# Designing a minibinder against a HalOD1 output domain-containing protein

The target is the HalOD1 output domain-containing protein from Halobaculum sp. DT92.

Target sequence, possibly one domain of the protein: MIVPNGGHGTRERLRTPPAHAGEVVRCDPADPDTVVDAVVEAVARASGTEPLALSPLVGVVDPDALGAVLRVATSDSTISFRYHGHDVTVRGDGRVAASDPGA

Starting binder sequence: ESILGIYLSIFLEAARETDDPDEAIERYYERLEEEGLDPDEVIIIDRDLLKAIFEEYKRLEARRR

Structure prediction before any mutation:
Amino acid sequence: MIVPNGGHGTRERLRTPPAHAGEVVRCDPADPDTVVDAVVEAVARASGTEPLALSPLVGVVDPDALGAVLRVATSDSTISFRYHGHDVTVRGDGRVAASDPGA
Amino acid sequence: ESILGIYLSIFLEAARETDDPDEAIERYYERLEEEGLDPDEVIIIDRDLLKAIFEEYKRLEARRR
């Protein structure tokens, strides 16, 4: 028996990027209401929780403060925060992502 | 007020104390840690964005009209 096992059939445990929940949600960074909605939607999808069951975002980031920050952001600027047990990143180009706790 | 609002107030106070944005950012981080803020509730504003906020704040301060 010669060496036929060259790592064939062994695969690393890779998480497939989610095609649905927890992916990027788009917003208009110049419109704070769309940013708030995108954050809530991203976390709701990532957690499998209804938006109404999420805690109020305003205690973490209020629309006025978030809007002021994004007004001076460039496309690749980011602001991140923990919300409902998820790490949320908002990019200056209007892309919002939520990731699993502990990531 | 929101947690983000509190963080921005701390940063802008540091910005008033210096004309060097890197020094303002370092003071901001030091104050957050001294306040005993929980990392799980920390607002993270990337460094380039903090510099942009600093520059805009100084620009507005200079215009005072």

All structures and binding effects described here are predicted by computation, and none has been measured.

## The first helix and the central loop

The first variant changes the binder's leucine 4 to proline, aspartate 40 to tryptophan and glutamate 56 to tyrosine. Leu4 makes a backbone hydrogen bond with target Val60 and nestles among target Val61, Ala65, Leu66 and Ile79. Asp40 has no lasting target contact, and Glu56 rests against target Val72. What follows for predicted binding is severe impairment. No reliable bound arrangement emerges. Proline cannot donate a backbone hydrogen bond, which may contribute, but its effect is not isolated. The starting sequence remains the working design, on which variants are built until one improves on it.

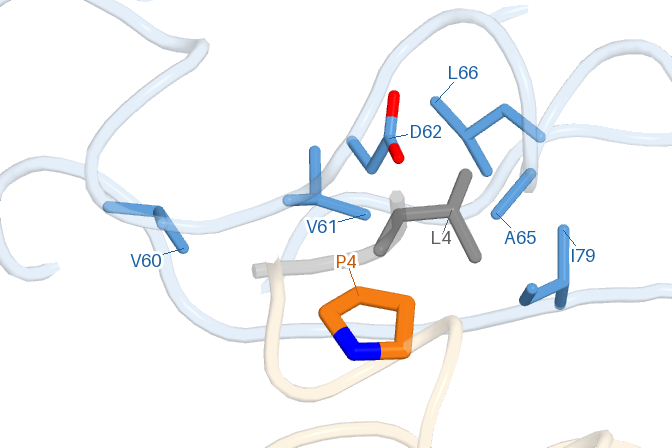
Leucine 4 to proline, with the old side chain gray, the new one orange, and target residues including Val60, Leu66 and Ile79 blue. Here and below, any dashes link polar atoms that lie close in one sampled model; some don't hold up in repeat predictions, and the text doesn't count them.

Next comes isoleucine 44 to valine, in the binder's central loop, where Ile44 pairs its backbone with that of target Ser80. The mutation is predicted to be about neutral for binding and is not kept. Val44 makes the same hydrogen bond, which presumably has no need of the missing methyl group.

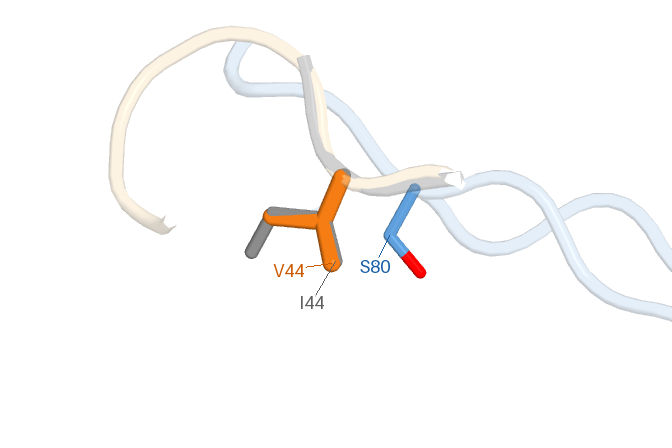
Isoleucine 44 to valine, beside target Ser80.

Another variant combines leucine 4 to tyrosine, leucine 8 to phenylalanine and aspartate 46 to histidine. One helical turn beyond Leu4, Leu8 touches target Ala65 and Val69, while Asp46 lies against target Ser77 and hydrogen-bonds with target Thr78. Under these mutations, the computed affinity moves sharply downward. The binder cannot be placed with confidence. The new rings may crowd the interface, although none can be blamed individually.

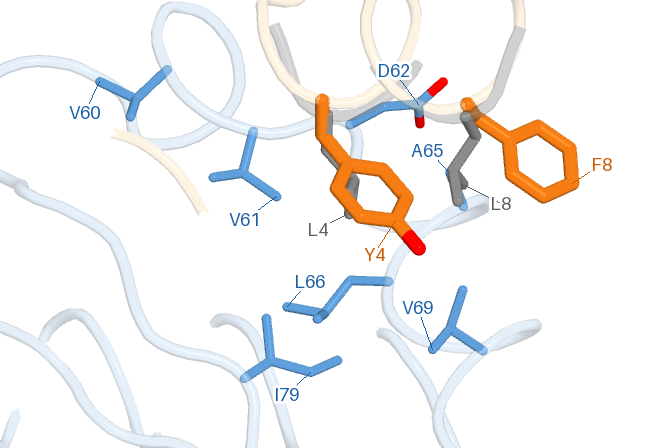
Leucine 4 to tyrosine and leucine 8 to phenylalanine, with target residues including Ala65, Leu66 and Val69.

The binder is then changed by leucine 4 to isoleucine alone, at the hydrophobic patch around target Leu66. What follows is a large impairment of predicted binding. Ile4 still reaches target Val61, Leu66 and Ile79, but loses target Ala65 and the backbone bond to target Val60. Hydrogen bonds from binder Ser2 to target Asp62 and from binder Ile3 to target Gly59 also disappear. Isoleucine branches closer to the backbone than leucine, which probably unsettles the start of this helix despite their equal size.

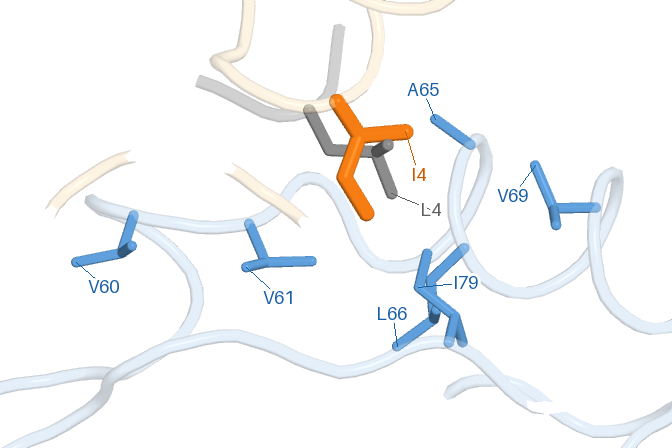
Leucine 4 to isoleucine, among target Val60, Val61, Ala65, Leu66, Val69 and Ile79.

Leucine 8 to lysine, aspartate 46 to glutamate and alanine 52 to proline replace residues that meet target Val69, Thr78 and Val72, respectively. The combination is predicted to be strongly unfavorable for binding. The model finds no dependable complex. A charge near hydrophobic surface, a longer acid beside the target strand and a proline within the third helix are all plausible causes.

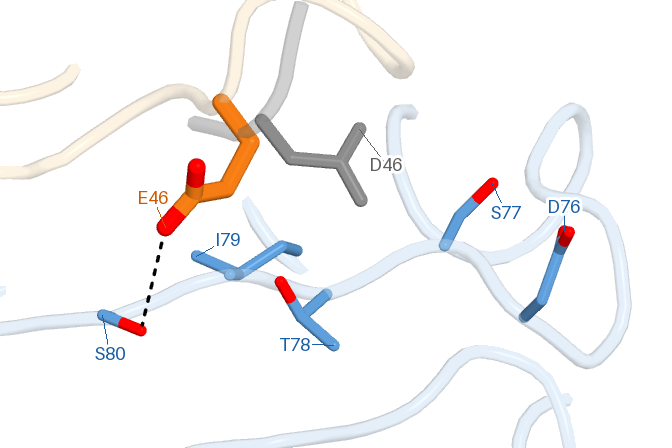
Aspartate 46 to glutamate, alongside target Asp76 through Ser80.

## The approach to the target strand

Valine 42 to glycine removes a loop side chain from a residue that only grazes target Ser80, Phe81 and Arg82. Under this mutation, the predicted affinity moves upward, and Gly42 enters the working design. It grazes the same residues, so contacts do not explain the gain. Glycine's conformational freedom may let the adjoining loop settle more comfortably along the target strand.

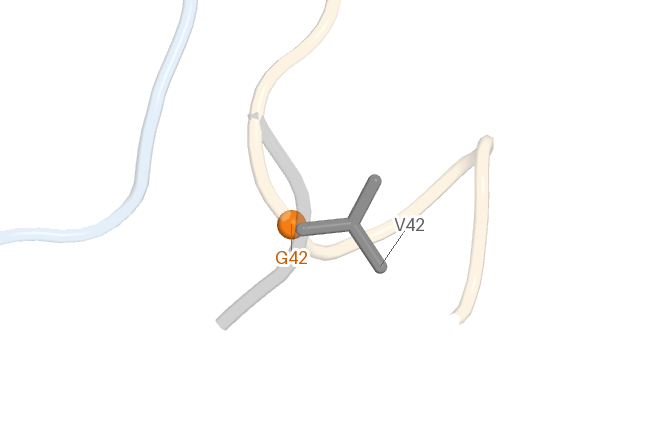
Valine 42 to glycine, with no target residue close enough to draw.

The binder is next changed by glutamate 30 to alanine, at a second-helix position with no persistent target contact. What follows for modelled binding is essentially no net effect, so Glu30 stays. Ala30 is likewise out of contact, which probably explains the indifference.

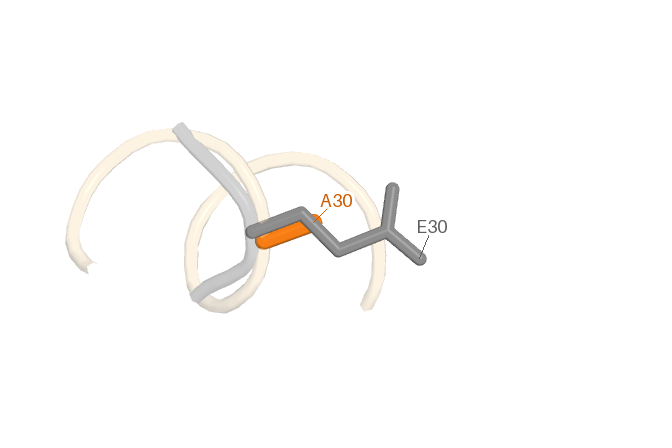
Glutamate 30 to alanine, with no target residue in drawing range.

Isoleucine 3 to phenylalanine, leucine 4 to phenylalanine and isoleucine 43 to asparagine come together. Ile3 bonds through its backbone to target Gly59 and Val60, Leu4 occupies its hydrophobic patch, and Ile43 leans on target Ile79 and Phe81. The set is highly unfavorable for computed binding. Its docking is uncertain. Extra bulk on the first helix and a polar group against hydrophobic strand residues could each be responsible.

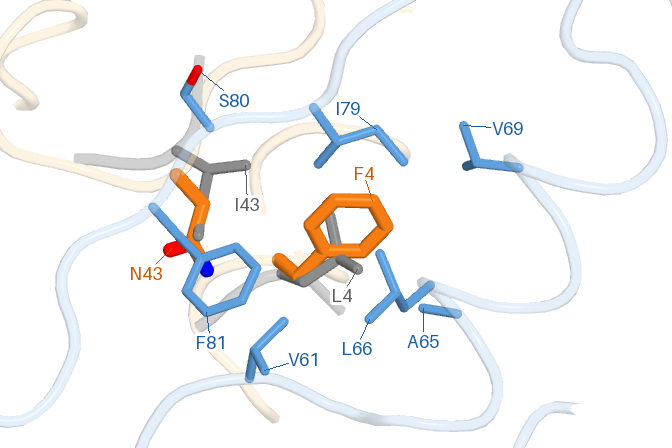
Leucine 4 to phenylalanine and isoleucine 43 to asparagine, with target residues including Leu66, Ile79 and Phe81.

## The helical faces and their surroundings

Leucine 49 to phenylalanine enlarges a third-helix residue that contacts target Val69, Val72, Ala73 and Ser77. The expected affinity hardly moves, and Leu49 is retained. The ring additionally reaches target Leu70, Thr78 and Ile79, while binder Asp46 loses its packing against target Ser77. There appears to be room for an aromatic group, but little reward for filling it.

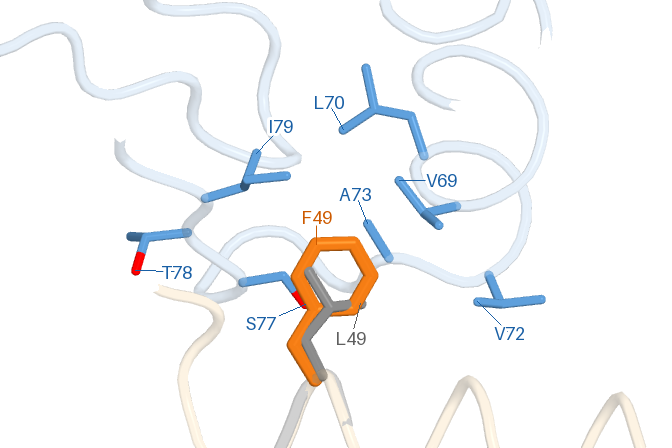
Leucine 49 to phenylalanine, with target residues including Val69, Leu70, Val72 and Ile79.

The binder is changed by glycine 5 to alanine, alanine 52 to arginine and arginine 65 to glutamine. Gly5 brushes target Asp62, Ala52 touches target Val72, and Arg65 has no regular partner on the target. What follows for predicted binding is enhancement, and all three mutations join the working design. Arg52 lies against target Val72 and Thr74 and hydrogen-bonds to the former's backbone. Ala5 brushes target Asp62 and Ala65, Gln65 stays free, and binder Asp46 again loses its packing with target Ser77. Arginine's reach and alanine's preference for helices are both credible explanations, which this variant cannot separate.

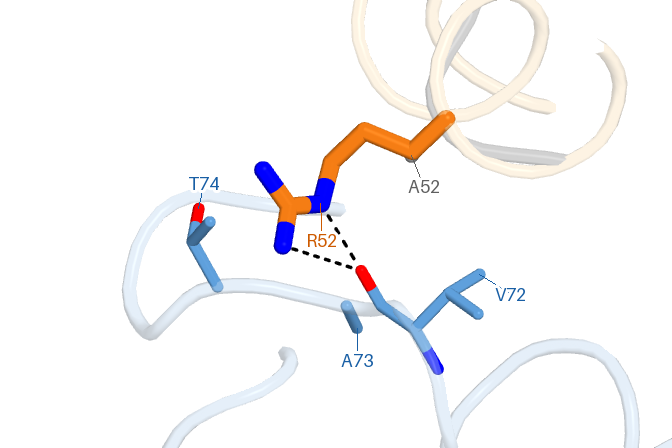
Alanine 52 to arginine, beside target Val72, Ala73 and Thr74.

Glutamate 26 to arginine reverses a second-helix charge that lies outside the interface. The mutation is roughly neutral for predicted binding and is set aside. Arg26 finds no stable target partner either, suggesting that charge matters little here.

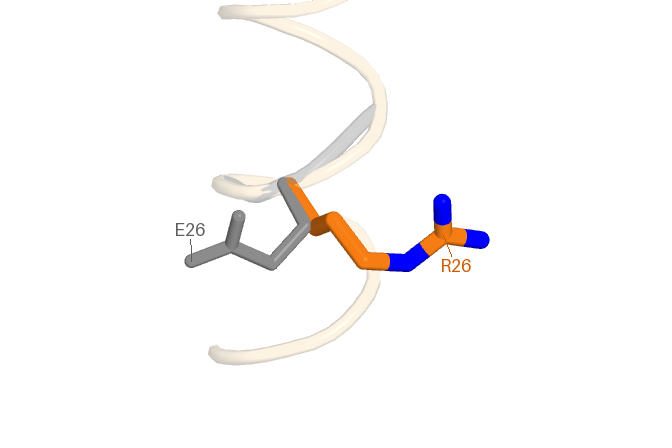
Glutamate 26 to arginine, with the old binder overlaid on the new pose and no target residue near enough to show.

Leucine 4 to glutamate puts an acid in place of the side chain that sits among target Val61, Ala65, Leu66 and Ile79. Under this mutation, the modelled affinity falls steeply. The binder adopts a different orientation, with Glu4 merely skimming target Ser80. The cost of burying a charge in a hydrophobic patch is the likely reason.

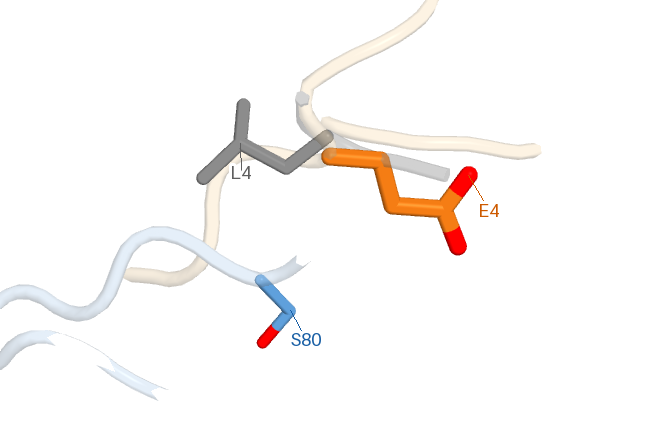
Leucine 4 to glutamate near target Ser80, with the old binder overlaid on the new pose.

## The strand edge and the binder's amino terminus

The next variant joins glycine 42 to arginine, aspartate 46 to tyrosine, glutamate 56 to methionine and arginine 59 to glutamate. Gly42 grazes the target strand, Asp46 bonds to target Thr78, Glu56 touches target Val72, and Arg59 has no sustained contact. Together they are predicted to be very unfavorable for binding.

The binder shifts, and its Ile53 leaves target Val69. Arg42 gains a backbone bond with target Arg82, and binder Asp48 bonds to target Ser77. Tyr46 keeps the backbone pairing with target Thr78 and reaches target Pro17 and Ser80, while Met56 stays on target Val72. The new contacts apparently do not compensate for disturbing the original fit.

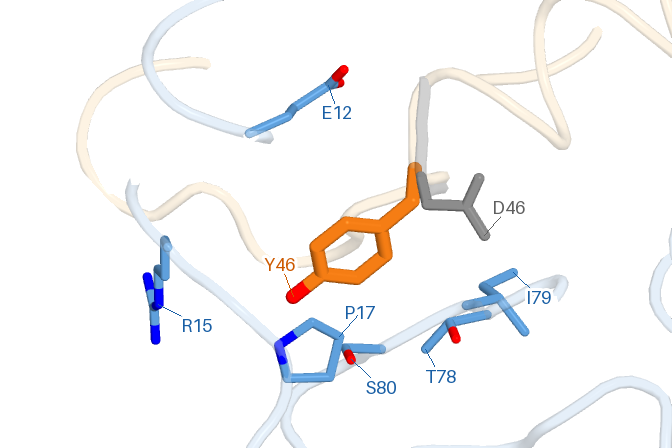
Aspartate 46 to tyrosine near target Pro17, Thr78 and Ser80, with the old binder overlaid on the new pose.

Isoleucine 3 to leucine alters the residue that rests on target Val60 and bonds to the backbone there and at target Gly59. The computed affinity is nearly unchanged, so Ile3 remains. Leu3 preserves these interactions, and binder Ile44 gains side contact with target Ser80. Backbone bonding seems to matter more than branching at this position.

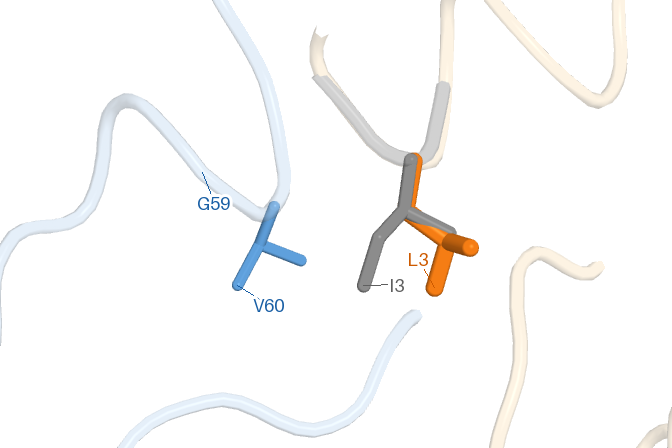
Isoleucine 3 to leucine, beside target Gly59 and Val60.

The binder is then changed by tyrosine 29 to arginine, at another second-helix site that does not engage the target. No appreciable effect on predicted binding follows, and Tyr29 is kept. Arg29 also stays clear of the interface, presumably the reason so little happens.

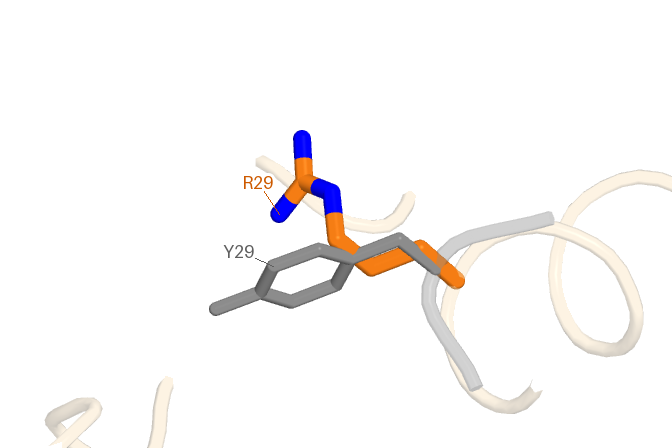
Tyrosine 29 to arginine, with no target residue close enough to appear.

Leucine 8 to histidine, isoleucine 44 to phenylalanine, aspartate 46 to asparagine and glutamate 56 to arginine are tried together. Leu8 touches target Ala65 and Val69, and the others meet target Ser80, Thr78 and Val72, respectively. The combination is approximately neutral for modelled binding and is not adopted.

His8 retains only target Val69, and Phe44 keeps its backbone bond. Asn46 hydrogen-bonds with target Asp76 and Thr78, and binder Asp48 with target Ser77. However, like charges approach: Arg56 nears target Arg71, and Asp48 nears target Asp76. Binder Leu4, Ile43 and Ile45 also lose target Ile79. The added hydrogen bonds may be offset by repulsion and looser packing.

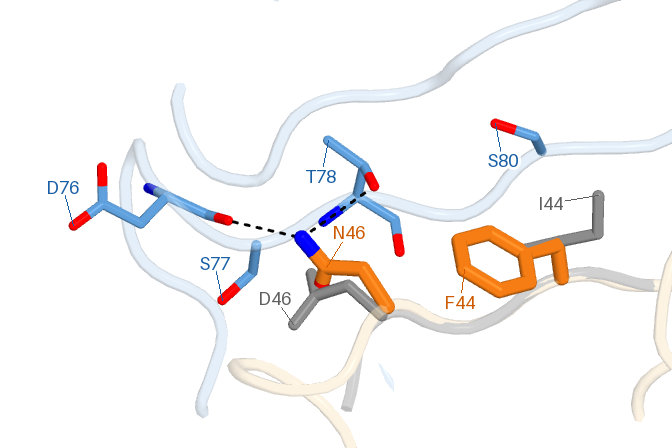
Aspartate 46 to asparagine and isoleucine 44 to phenylalanine, along target Asp76, Ser77, Thr78 and Ser80.

Another variant carries isoleucine 3 to leucine, alanine 5 to glycine, glutamate 34 to alanine and isoleucine 53 to valine. Ile3 bonds to target Gly59 and Val60, Ala5 brushes target Asp62 and Ala65, Glu34 is uninvolved, and Ile53 touches target Val69. The predicted affinity scarcely moves, and the working design stands. The replacements keep those contacts. Target Ile79 gains binder Leu49 but loses binder Leu4, Ile43 and Ile45, suggesting some tolerance for repacking.

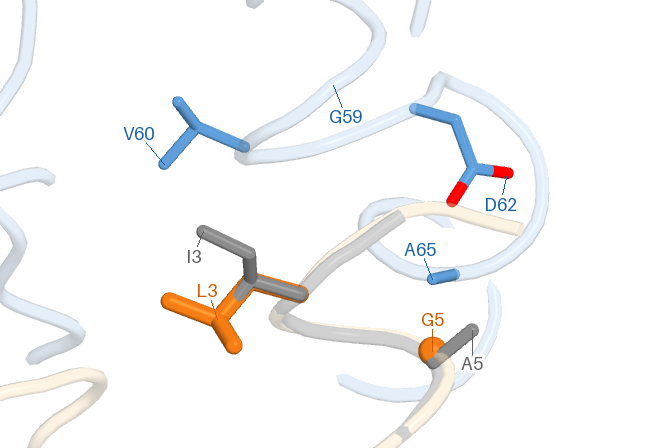
Isoleucine 3 to leucine and alanine 5 to glycine, with target Gly59, Val60, Asp62 and Ala65.

The binder is changed by leucine 4 to proline, isoleucine 43 to tyrosine, isoleucine 45 to leucine and aspartate 46 to serine. The first three original residues converge on target Ile79, and Asp46 bonds to target Thr78. What follows for computed binding is major impairment. The binder sits differently, with Pro4 just brushing target Ser80 and the three new loop residues disengaged. Altering helix and loop together probably removes too much support for the original arrangement.

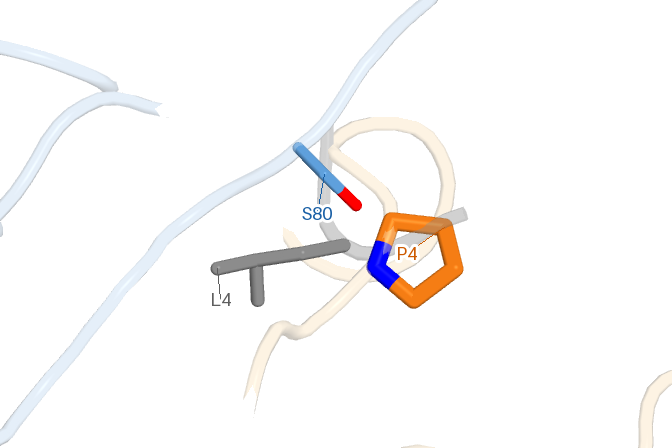
Leucine 4 to proline near target Ser80, with the old binder overlaid on the new pose.

Glutamate 1 to serine, leucine 12 to tyrosine, aspartate 40 to tyrosine and isoleucine 44 to valine form the next variant. Of the original residues, only Ile44 consistently meets the target, through its backbone bond with Ser80. The set is favorable for predicted binding and is carried forward. Val44 keeps that bond, Tyr12 lightly touches target Ala68, and Ser1 and Tyr40 make no lasting contact. Binder Leu4 now also reaches target Val69, so better seating of the first helix may contribute. Val44 was neutral alone in the starting design, and no single mutation can be credited.

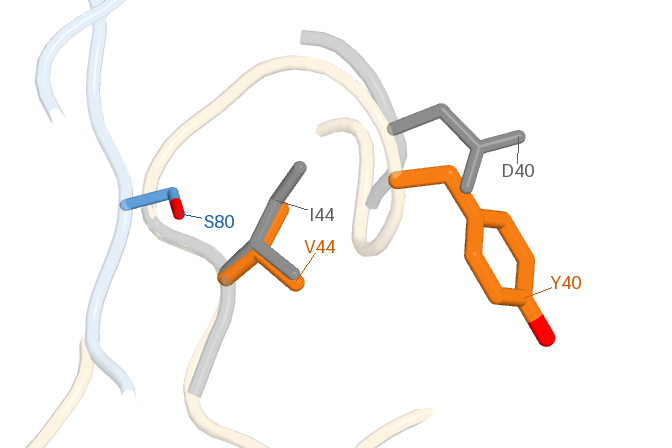
Isoleucine 44 to valine and aspartate 40 to tyrosine, with target Ser80.

## The interface as a whole

The best design carries Ser1, Ala5, Tyr12, Tyr40, Gly42, Val44, Arg52 and Gln65. Its predicted binding is far better than that of the starting design, and its interface is modelled with confidence.

Final binder sequence: SSILAIYLSIFYEAARETDDPDEAIERYYERLEEEGLDPYEGIVIDRDLLKRIFEEYKRLEARRQ

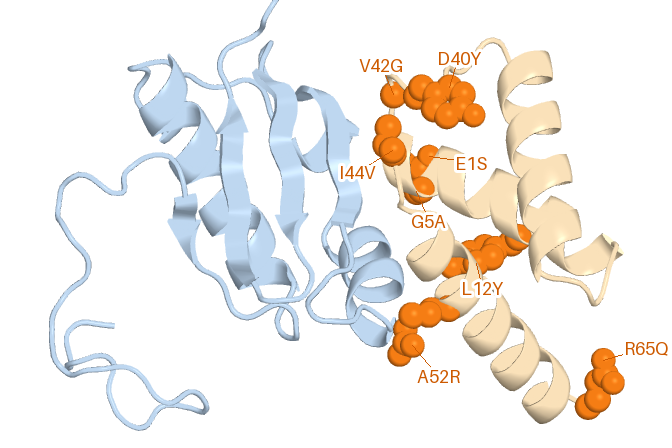
The final complex, with the target pale blue, the binder pale orange and side chains that differ from the start as orange spheres.

The predictions favor, most clearly, leucine at binder position 4, set among target Val61, Ala65, Leu66, Val69 and Ile79. Every variant that replaces it fares far worse, even with isoleucine as the only change. Binder Leu8, Ile43, Ile45, Leu49 and Ile53 extend this hydrophobic surface, with phenylalanine tolerated at 49.

Hydrogen bonds flank that surface. Binder Ser2, Ile3 and Leu4 engage the target between Gly59 and Asp62, while binder positions 44 and 46 pair with target Ser80 and Thr78. Positions 3 and 44 accept similar hydrophobic side chains. Position 46 appears suited to aspartate or asparagine, though its alternatives occur only in combinations. Glycine is favored at 42, and arginine at 52 belongs to a favored set.

The predictions argue against charge or altered shape at position 4 and, less directly, against proline in the contacting helices or bulky groups that displace the binder. Single changes at the second-helix positions tested offer little, and extra contacts alone do not ensure better predicted binding.